Q: What chemical problem does this site on a bacterial HicA family toxin pose for an antibody Fv?

A: Exposed hydrophobic and aromatic side chains lie among charged and polar ones, so a binder has to cover the greasy patch while offering partners to its rim. Every structure and outcome here is computed by a predictive model, and none is measured.

Q: The target sequence is: MARITPIHWRKLLKIFQAEACILVGQTGDHLELKKAGAKRRIVIPKYRDIPVFIIENNLKTAGISRKRYFELQQKV

The starting Fv is: VH: EVQLEESGPELVKPGASVKISCKASGYTLTKFFTNWLRQKPGQGLEWIGWVYRSLTVYNEKFKDKATLTADTSSSIVYMHLSSLTSDDNAVYFCTRGREDGGFDYWGEGTLLTVSS VL: DILMTQTPLSLPVSLGDQASISCRSSQSFDEEFESNYFEWYLQKPGQSPTLLIYKVSNRYSGVPDRFSGSGSGTDFTLKISRVEAEDLGVYYCFQQLNLTGTFGAGTKLEVK

Modelled complex:
Amino acid sequence: MARITPIHWRKLLKIFQAEACILVGQTGDHLELKKAGAKRRIVIPKYRDIPVFIIENNLKTAGISRKRYFELQQKV
Amino acid sequence: EVQLEESGPELVKPGASVKISCKASGYTLTKFFTNWLRQKPGQGLEWIGWVYRSLTVYNEKFKDKATLTADTSSSIVYMHLSSLTSDDNAVYFCTRGREDGGFDYWGEGTLLTVSS
Amino acid sequence: DILMTQTPLSLPVSLGDQASISCRSSQSFDEEFESNYFEWYLQKPGQSPTLLIYKVSNRYSGVPDRFSGSGSGTDFTLKISRVEAEDLGVYYCFQQLNLTGTFGAGTKLEVK
């Protein structure tokens, strides 16, 4: 079973944008995205290696399955 | 060796604020989460929040009580507690949170006493 | 908004007994989206808590193999196959969901 590993924030941003998440704000250290139907905003910190814990929680918020995430990771 | 050194006991008056420090040594602070917990006398553990680099997340119960900051250059994490009452009497722990889960190293705790 | 219901709150045992402690989460994890950050801690009298189990069933370094964690969905269990004197204290479950975390109320393991 494939493991989610830390990734660069630019790649994570591209993955979420490919899934209809829209950038709605930026503060000094992180980005905020919105997706229709999501209960909370998606928060992407501007890190070279985003921790898996943060990635997984964002995927759940955006309704992006692990399978779909790996598909997108190969395309972006 | 990994160590978390908390600041010493605090005795404060109601309505005051306090800033508790957690000095991290033996590891790179920015690679781990730092969590804060409290334990009232004779009671269980409560999770307050964590800080990871500049990102903070709080238990909703504590969002208006606690503010977490990290000074990565000195490897110190701070927790500021405001508007203190006797309900805030507790031991406060800082802990190192692993990316795989679990608080593997703990400070010895900071006793906070709010007295009239 | 997770509620963790830990049972029993007090567990008297004789040394050498098997012990079983349960935790129920008010919210089920969905493995399709995330890992299950569920943990068990022991707080011995007069000490800071220590990590026993992380991600449901993984023993932390140095934890004896008489400790085992299991569970899925909303129901999680810590088992101690043969209780020793150094195992006495208060056990806490902890789970993280939506970037936040919640402790159970604790189970005091004590000699009958």

How are the residues labelled?

A: Numbering runs sequentially along each chain. Binder residues carry VH or VL, and all others belong to the target. The baseline is the best design so far.

Q: VH Arg53, in CDR-H2, rests against Tyr47. If the baseline acquires VH Arg53 to Tyr, which way does binding move?

A: Downward, by the prediction. The tyrosine still meets Tyr47, so the contacts do not explain the drop.

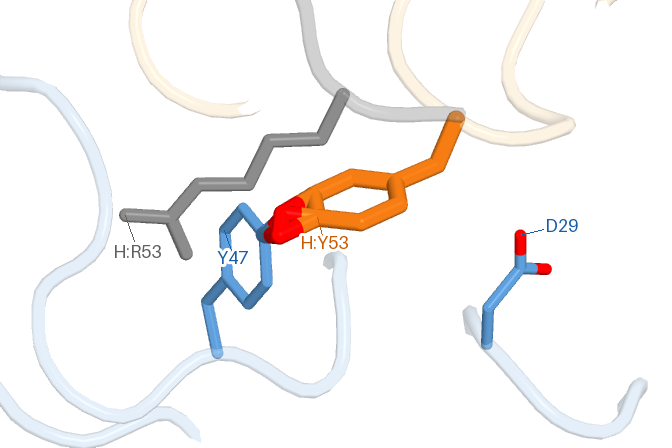
VH Arg53 to Tyr near Asp29 and Tyr47, with the old side chain gray, the new one orange and target residues blue. Each close-up shows one of several predicted models, with close polar atoms joined by dashes; the description keeps to bonds found in a majority of the models.

Q: VH Tyr52 lies against Tyr47 and Pro51, with a backbone hydrogen bond to Tyr47. Would VH Tyr52 to Gly be a gain or a loss?

A: A large predicted loss, with no reliable placement of the binder. Glycine presumably removes needed ring packing and loosens the loop.

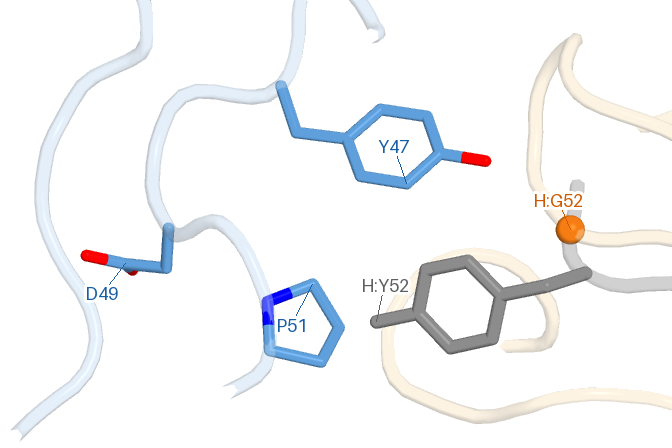
VH Tyr52 to Gly beside Tyr47, Asp49 and Pro51.

Q: Is VH Tyr52 to Lys, at that same contact with Tyr47 and Pro51, likely to strengthen binding?

A: No, it probably weakens it greatly, and again no dependable complex emerges. Length apparently cannot substitute for a flat aromatic face.

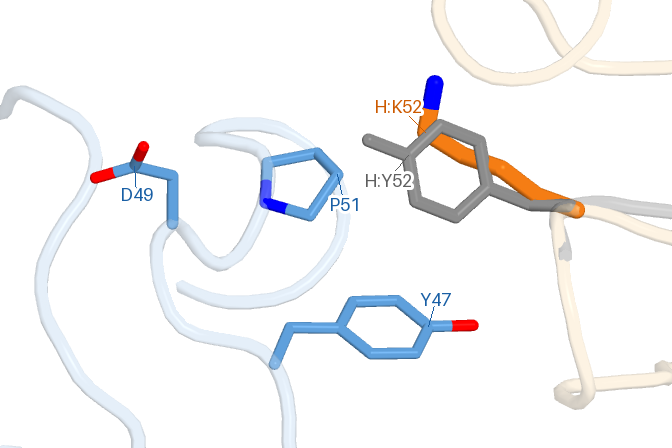
VH Tyr52 to Lys beside Tyr47, Asp49 and Pro51.

Q: VL Gln96, in CDR-L3, touches Phe53. Is VL Gln96 to Asn an improvement or a regression?

A: Neither; it is modelled on par, and the baseline stays. The shorter amide still reaches Phe53, which may be enough.

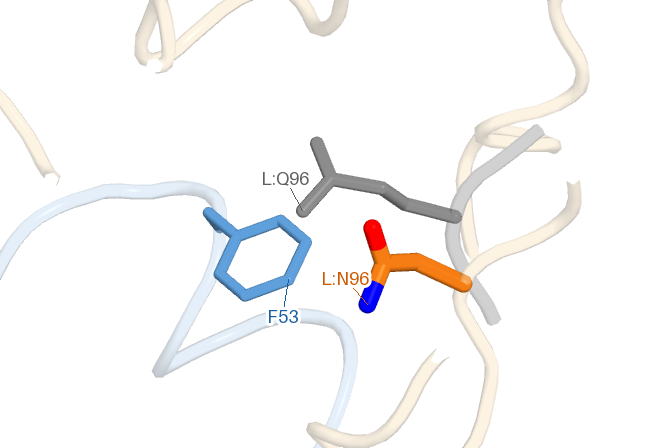
VL Gln96 to Asn next to Phe53.

Q: VL Glu34, in CDR-L1, forms a salt bridge with Lys60. What affinity change is expected for VL Glu34 to Asp?

A: None to speak of is expected, so it is not adopted. The aspartate pairs with Arg66 instead, while VL Glu32 loses its backbone bond there. One basic partner seems to serve about as well as another.

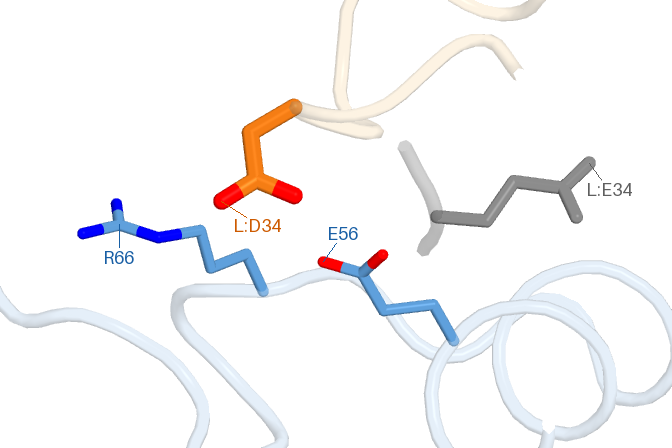
VL Glu34 to Asp with Glu56 and Arg66, the old binder laid onto the new pose.

Q: VL Asn98 makes a backbone hydrogen bond to Asn57. Does VL Asn98 to Ser strengthen binding?

A: No, predicted binding stays about the same, and the asparagine remains. The bond survives, suggesting that a small polar side chain suits this position.

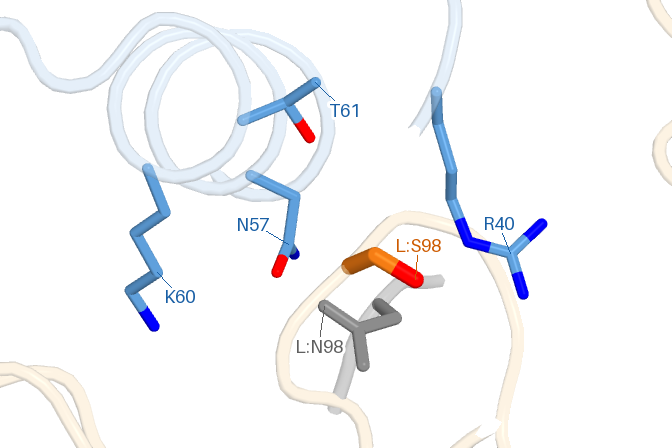
VL Asn98 to Ser among Arg40, Asn57, Lys60 and Thr61.

Q: Back at the contact with Tyr47, where does VH Arg53 to Met send binding?

A: Downward, most likely. Methionine keeps that contact, as tyrosine does. Both lack arginine's charged tip, which may matter with Asp29 nearby, though no salt bridge is seen.

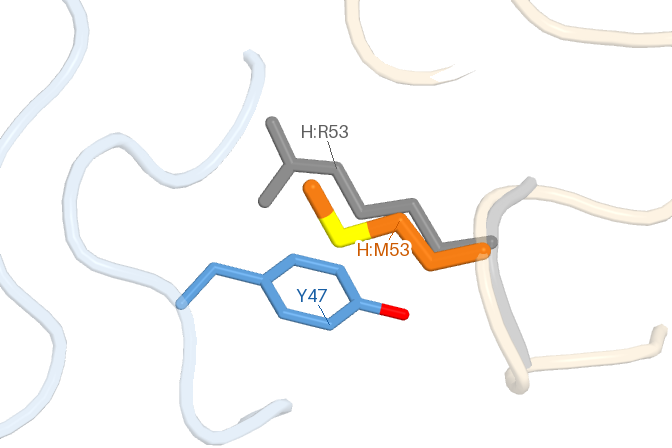
VH Arg53 to Met against Tyr47.

Q: VH Asp100, in CDR-H3, has no consistent contact with the target. Is VH Asp100 to Tyr a gain or a loss?

A: A predicted gain, and this design becomes the baseline. The tyrosine has no consistent contact either. Elsewhere, VH Leu55 reaches His30 and VL Glu34 forms a salt bridge with Arg66. The effect may be indirect, through loop shape or the removed charge.

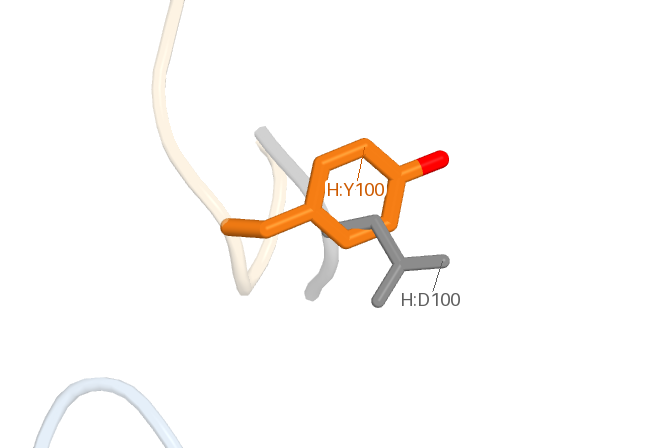
VH Asp100 to Tyr, with no target residue close enough to draw.

Q: In this baseline, VL Asn98 touches Arg40 and hydrogen-bonds to Thr61, besides its backbone bond to Asn57. Is VL Asn98 to Ile likely to strengthen binding?

A: No, it probably weakens it sharply. The Thr61 bond disappears, as does the backbone bond from neighbouring VL Leu99 to Asn57. Given that serine is tolerated, a branched, nonpolar side chain seems poorly matched to this polar rim.

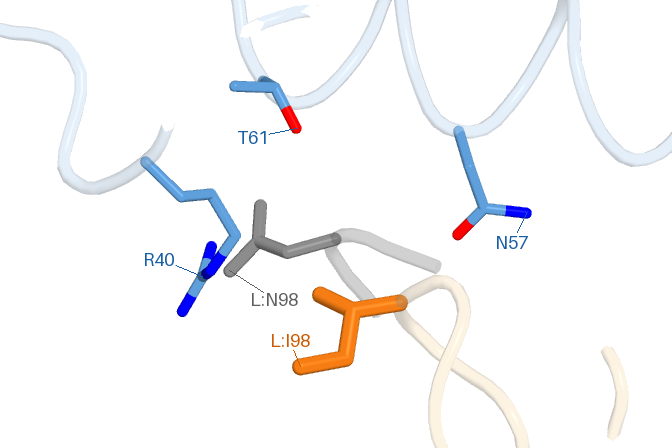
VL Asn98 to Ile among Arg40, Asn57 and Thr61.

Q: One design combines VH Glu99 to Ile, VL Gln27 to Trp, VL Phe33 to Trp and VL Gln96 to Tyr. VH Glu99 touches Pro51 and bonds to the Val52 backbone, VL Gln27 grazes Lys39, VL Phe33 covers Lys60, Ile64 and Ser65, and VL Gln96 meets Phe53. Improvement or regression?

A: A large regression in the model. VH Ile99 now meets Phe53, VL Trp27 Lys60 and VL Trp33 Glu56, while VL Tyr96 only brushes Asn57. The added bulk may displace the loops, but no single mutation can be blamed.

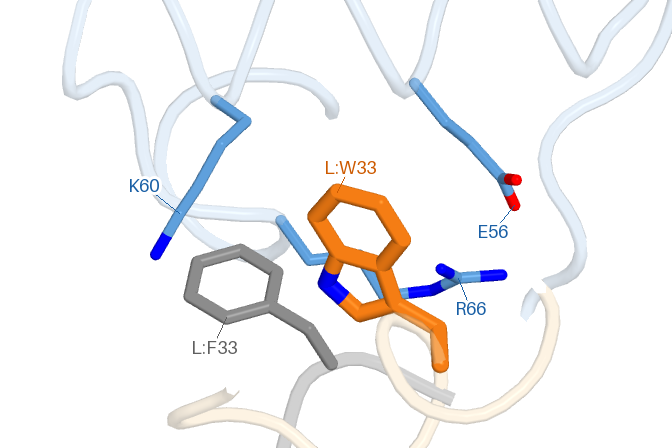
VL Phe33 to Trp with Glu56, Lys60 and Arg66, the old binder laid onto the new pose.

Q: VL Phe29 only skims Lys60. What is the expected affinity change for VL Phe29 to Tyr?

A: Essentially none is predicted, and the baseline holds. The tyrosine makes no lasting contact, so its hydroxyl probably has little to offer the interface.

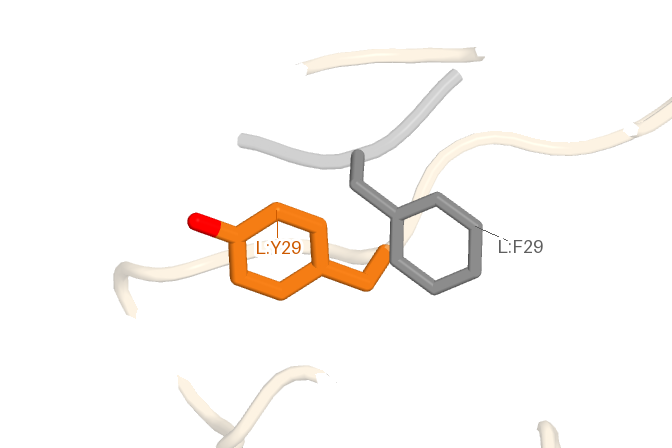
VL Phe29 to Tyr, the old binder laid onto the new pose, with no target residue close enough to draw.

Q: VL Leu99 sits against Val43, Phe53, Ile54 and Asn57, with a backbone bond to Asn57. Does VL Leu99 to Phe strengthen binding?

A: No, modelled binding is about level, so leucine stays. The ring keeps only Asn57, while VL Glu34 gains a salt bridge with Lys60. Losses and gains may cancel.

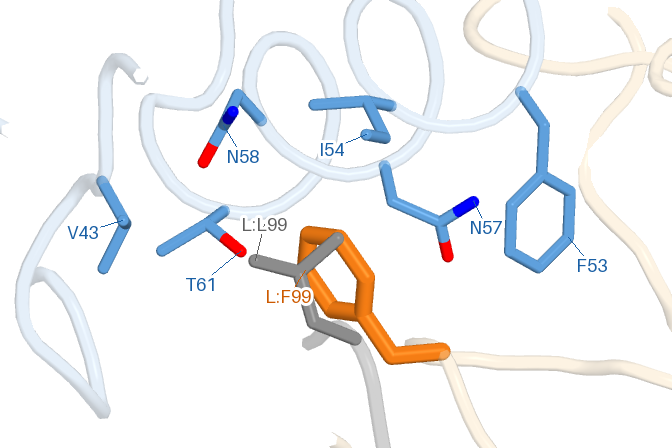
VL Leu99 to Phe among Val43, Phe53, Ile54, Asn57, Asn58 and Thr61.

Q: VH Phe33 and VH Trp50 both cover Phe53 and Ile54, the former also touching Pro51. VH Ser54 and VH Leu55 make backbone bonds to Tyr47, and the leucine touches His30, Val43 and Pro45. With VH Phe33 to Ile, VH Trp50 to Leu, VH Ser54 to Thr and VH Leu55 to Phe together, which way does binding move?

A: Upward, most likely, and the whole set enters the baseline. The pose shifts. VH Ile33 keeps Phe53, VH Leu50 loses regular contact, and VH Thr54 touches Asp29 and adds a hydrogen bond to Tyr47. VH Phe55 spans Val43, Pro45, Phe53 and Ile54. Shrinking two aromatics may make room for the new ring, but the credit belongs to the group.

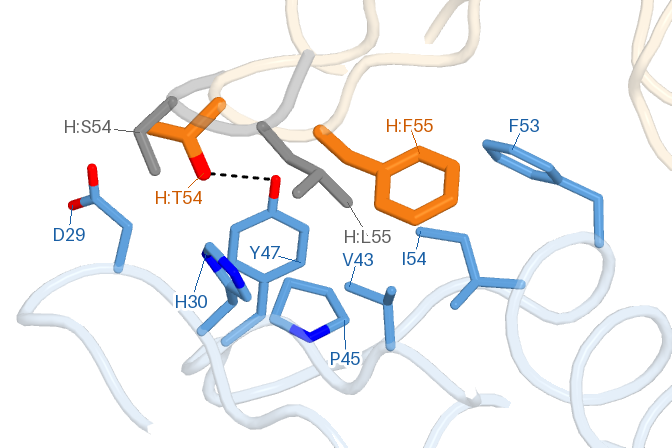
VH Leu55 to Phe and VH Ser54 to Thr with Asp29, His30, Val43, Pro45, Tyr47, Phe53 and Ile54.

Q: VL Leu99 now touches Phe53 and Asn57. Would VL Leu99 to Phe be a gain or a loss on this baseline?

A: A gain in the prediction, and it is carried forward. The ring contacts Phe53, Ile54, Asn57 and Asn58, with a backbone bond to Asn57. VH Thr54 also gains bonds to Asp29 and His30, and VH Tyr100 reaches Arg3. Since the same mutation is neutral on the earlier baseline, the remodelled VH probably lets the ring settle onto the helix.

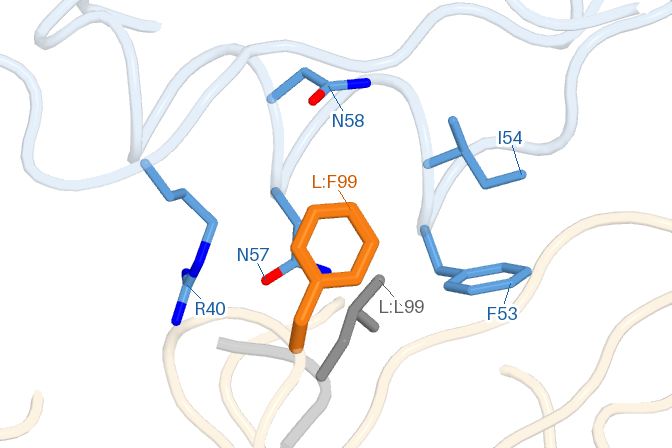
VL Leu99 to Phe among Arg40, Phe53, Ile54, Asn57 and Asn58.

Q: VL Asn36 hydrogen-bonds to Lys60. Is VL Asn36 to Ile likely to strengthen binding?

A: No, it probably weakens it greatly, and the asparagine stays. Isoleucine has no stable contact, and other CDR-L1 contacts rearrange. The amide plausibly helps anchor that loop at Lys60, which a hydrocarbon side chain cannot do.

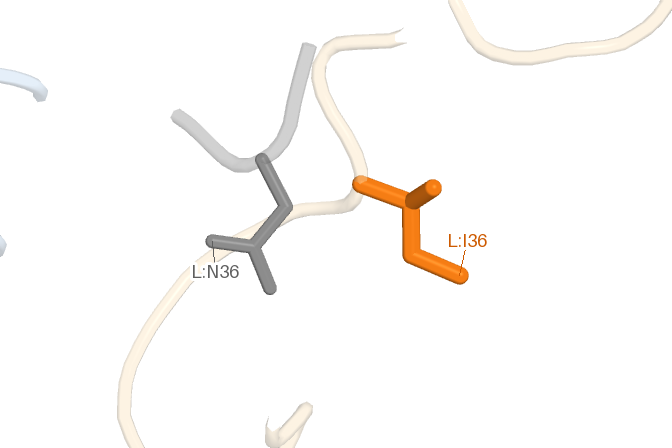
VL Asn36 to Ile, the old binder laid onto the new pose, with no target residue close enough to draw.

Q: Consider VH Arg53 to Leu, VH Thr54 to Trp, VL Glu32 to Ala and VL Phe33 to Asn. VH Arg53 touches Tyr47, VH Thr54 bonds to Asp29, His30 and Tyr47, VL Glu32 bonds to the Arg66 backbone, and VL Phe33 contacts Ile4, Glu56, Leu59, Lys60 and Arg66. Is this design an improvement or a regression?

A: A large predicted regression, without a trustworthy binding arrangement. It probably disrupts both flanks of the interface, though each mutation's share is unknown.

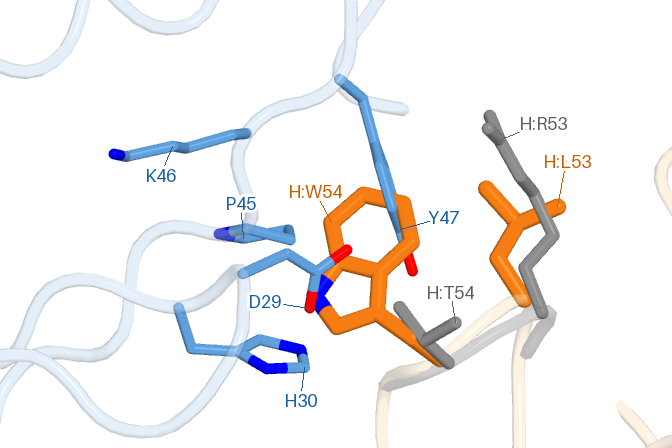
VH Thr54 to Trp and VH Arg53 to Leu with Asp29, His30, Pro45, Lys46 and Tyr47, the variant laid onto the earlier design's pose.

Q: Take VH Tyr52 to Gln, VH Phe55 to Asn, VL Asn98 to Leu and VL Thr100 to Tyr. The two VH rings cover the patch around Phe53, VL Asn98 bonds to Arg40 and Thr61, and VL Thr100 brushes Arg40. What affinity change is expected?

A: A large decrease is expected, and the model cannot settle on a complex. Polar groups replace rings on the hydrophobic patch while a nonpolar one enters the polar rim. That is a plausible mismatch, but the mutations are not separated.

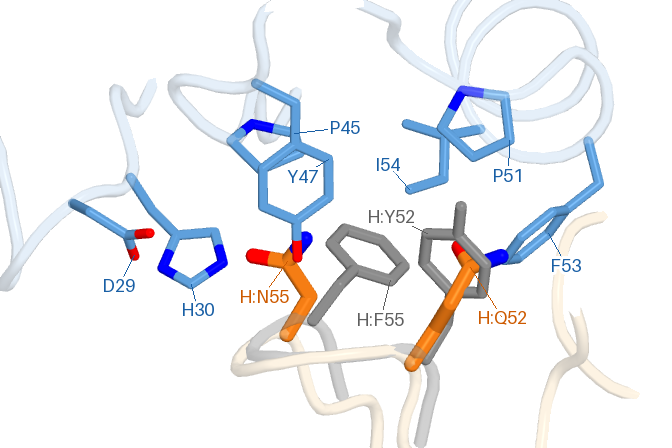
VH Phe55 to Asn and VH Tyr52 to Gln with Asp29, His30, Pro45, Tyr47, Pro51, Phe53 and Ile54, the variant laid onto the earlier design's pose.

Q: Which design comes out best overall?

A: The one combining VH Phe33 to Ile, VH Trp50 to Leu, VH Ser54 to Thr, VH Leu55 to Phe, VH Asp100 to Tyr and VL Leu99 to Phe. It is predicted to bind far better than the start, with a confidently modelled interface.

Its sequence is: VH: EVQLEESGPELVKPGASVKISCKASGYTLTKFITNWLRQKPGQGLEWIGLVYRTFTVYNEKFKDKATLTADTSSSIVYMHLSSLTSDDNAVYFCTRGREYGGFDYWGEGTLLTVSS VL: DILMTQTPLSLPVSLGDQASISCRSSQSFDEEFESNYFEWYLQKPGQSPTLLIYKVSNRYSGVPDRFSGSGSGTDFTLKISRVEAEDLGVYYCFQQLNFTGTFGAGTKLEVK

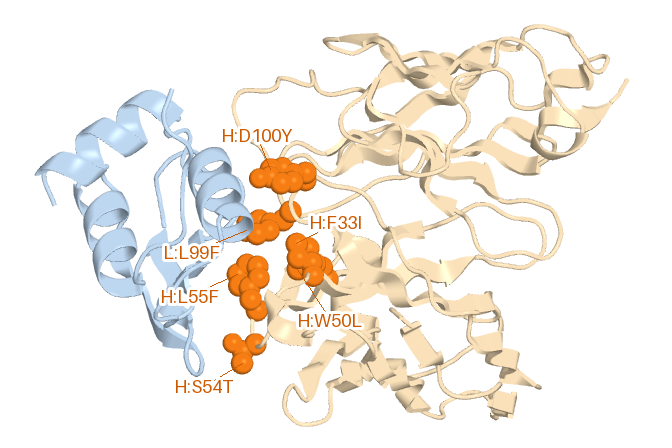
The whole final complex, with the target pale blue, the binder pale orange and side chains that differ from the start as orange spheres.

Q: What does this target want from a binder?

A: The predictions favor an aromatic centre around Phe53. VH Tyr52 covers Tyr47 and Pro51, VH Phe55 reaches Val43, Pro45 and Ile54, and VL Phe99 lies along the helix, helping only alongside the remodelled VH with its smaller residues at 33 and 50. They also prefer arginine at VH 53 and tyrosine over aspartate at VH 100.

At the rim they favor small hydrogen-bonding side chains: VL Asn36 for Lys60, VL Asn98 for Arg40 and Thr61, and, as part of a group, VH Thr54 for Asp29 and Tyr47. In CDR-L1, VL Phe33 supplies broad packing while acidic residues meet Arg3 and Arg66.

The predictions argue against removing the VH Tyr52 ring, replacing either rim asparagine with isoleucine, or enlarging many side chains together without making room.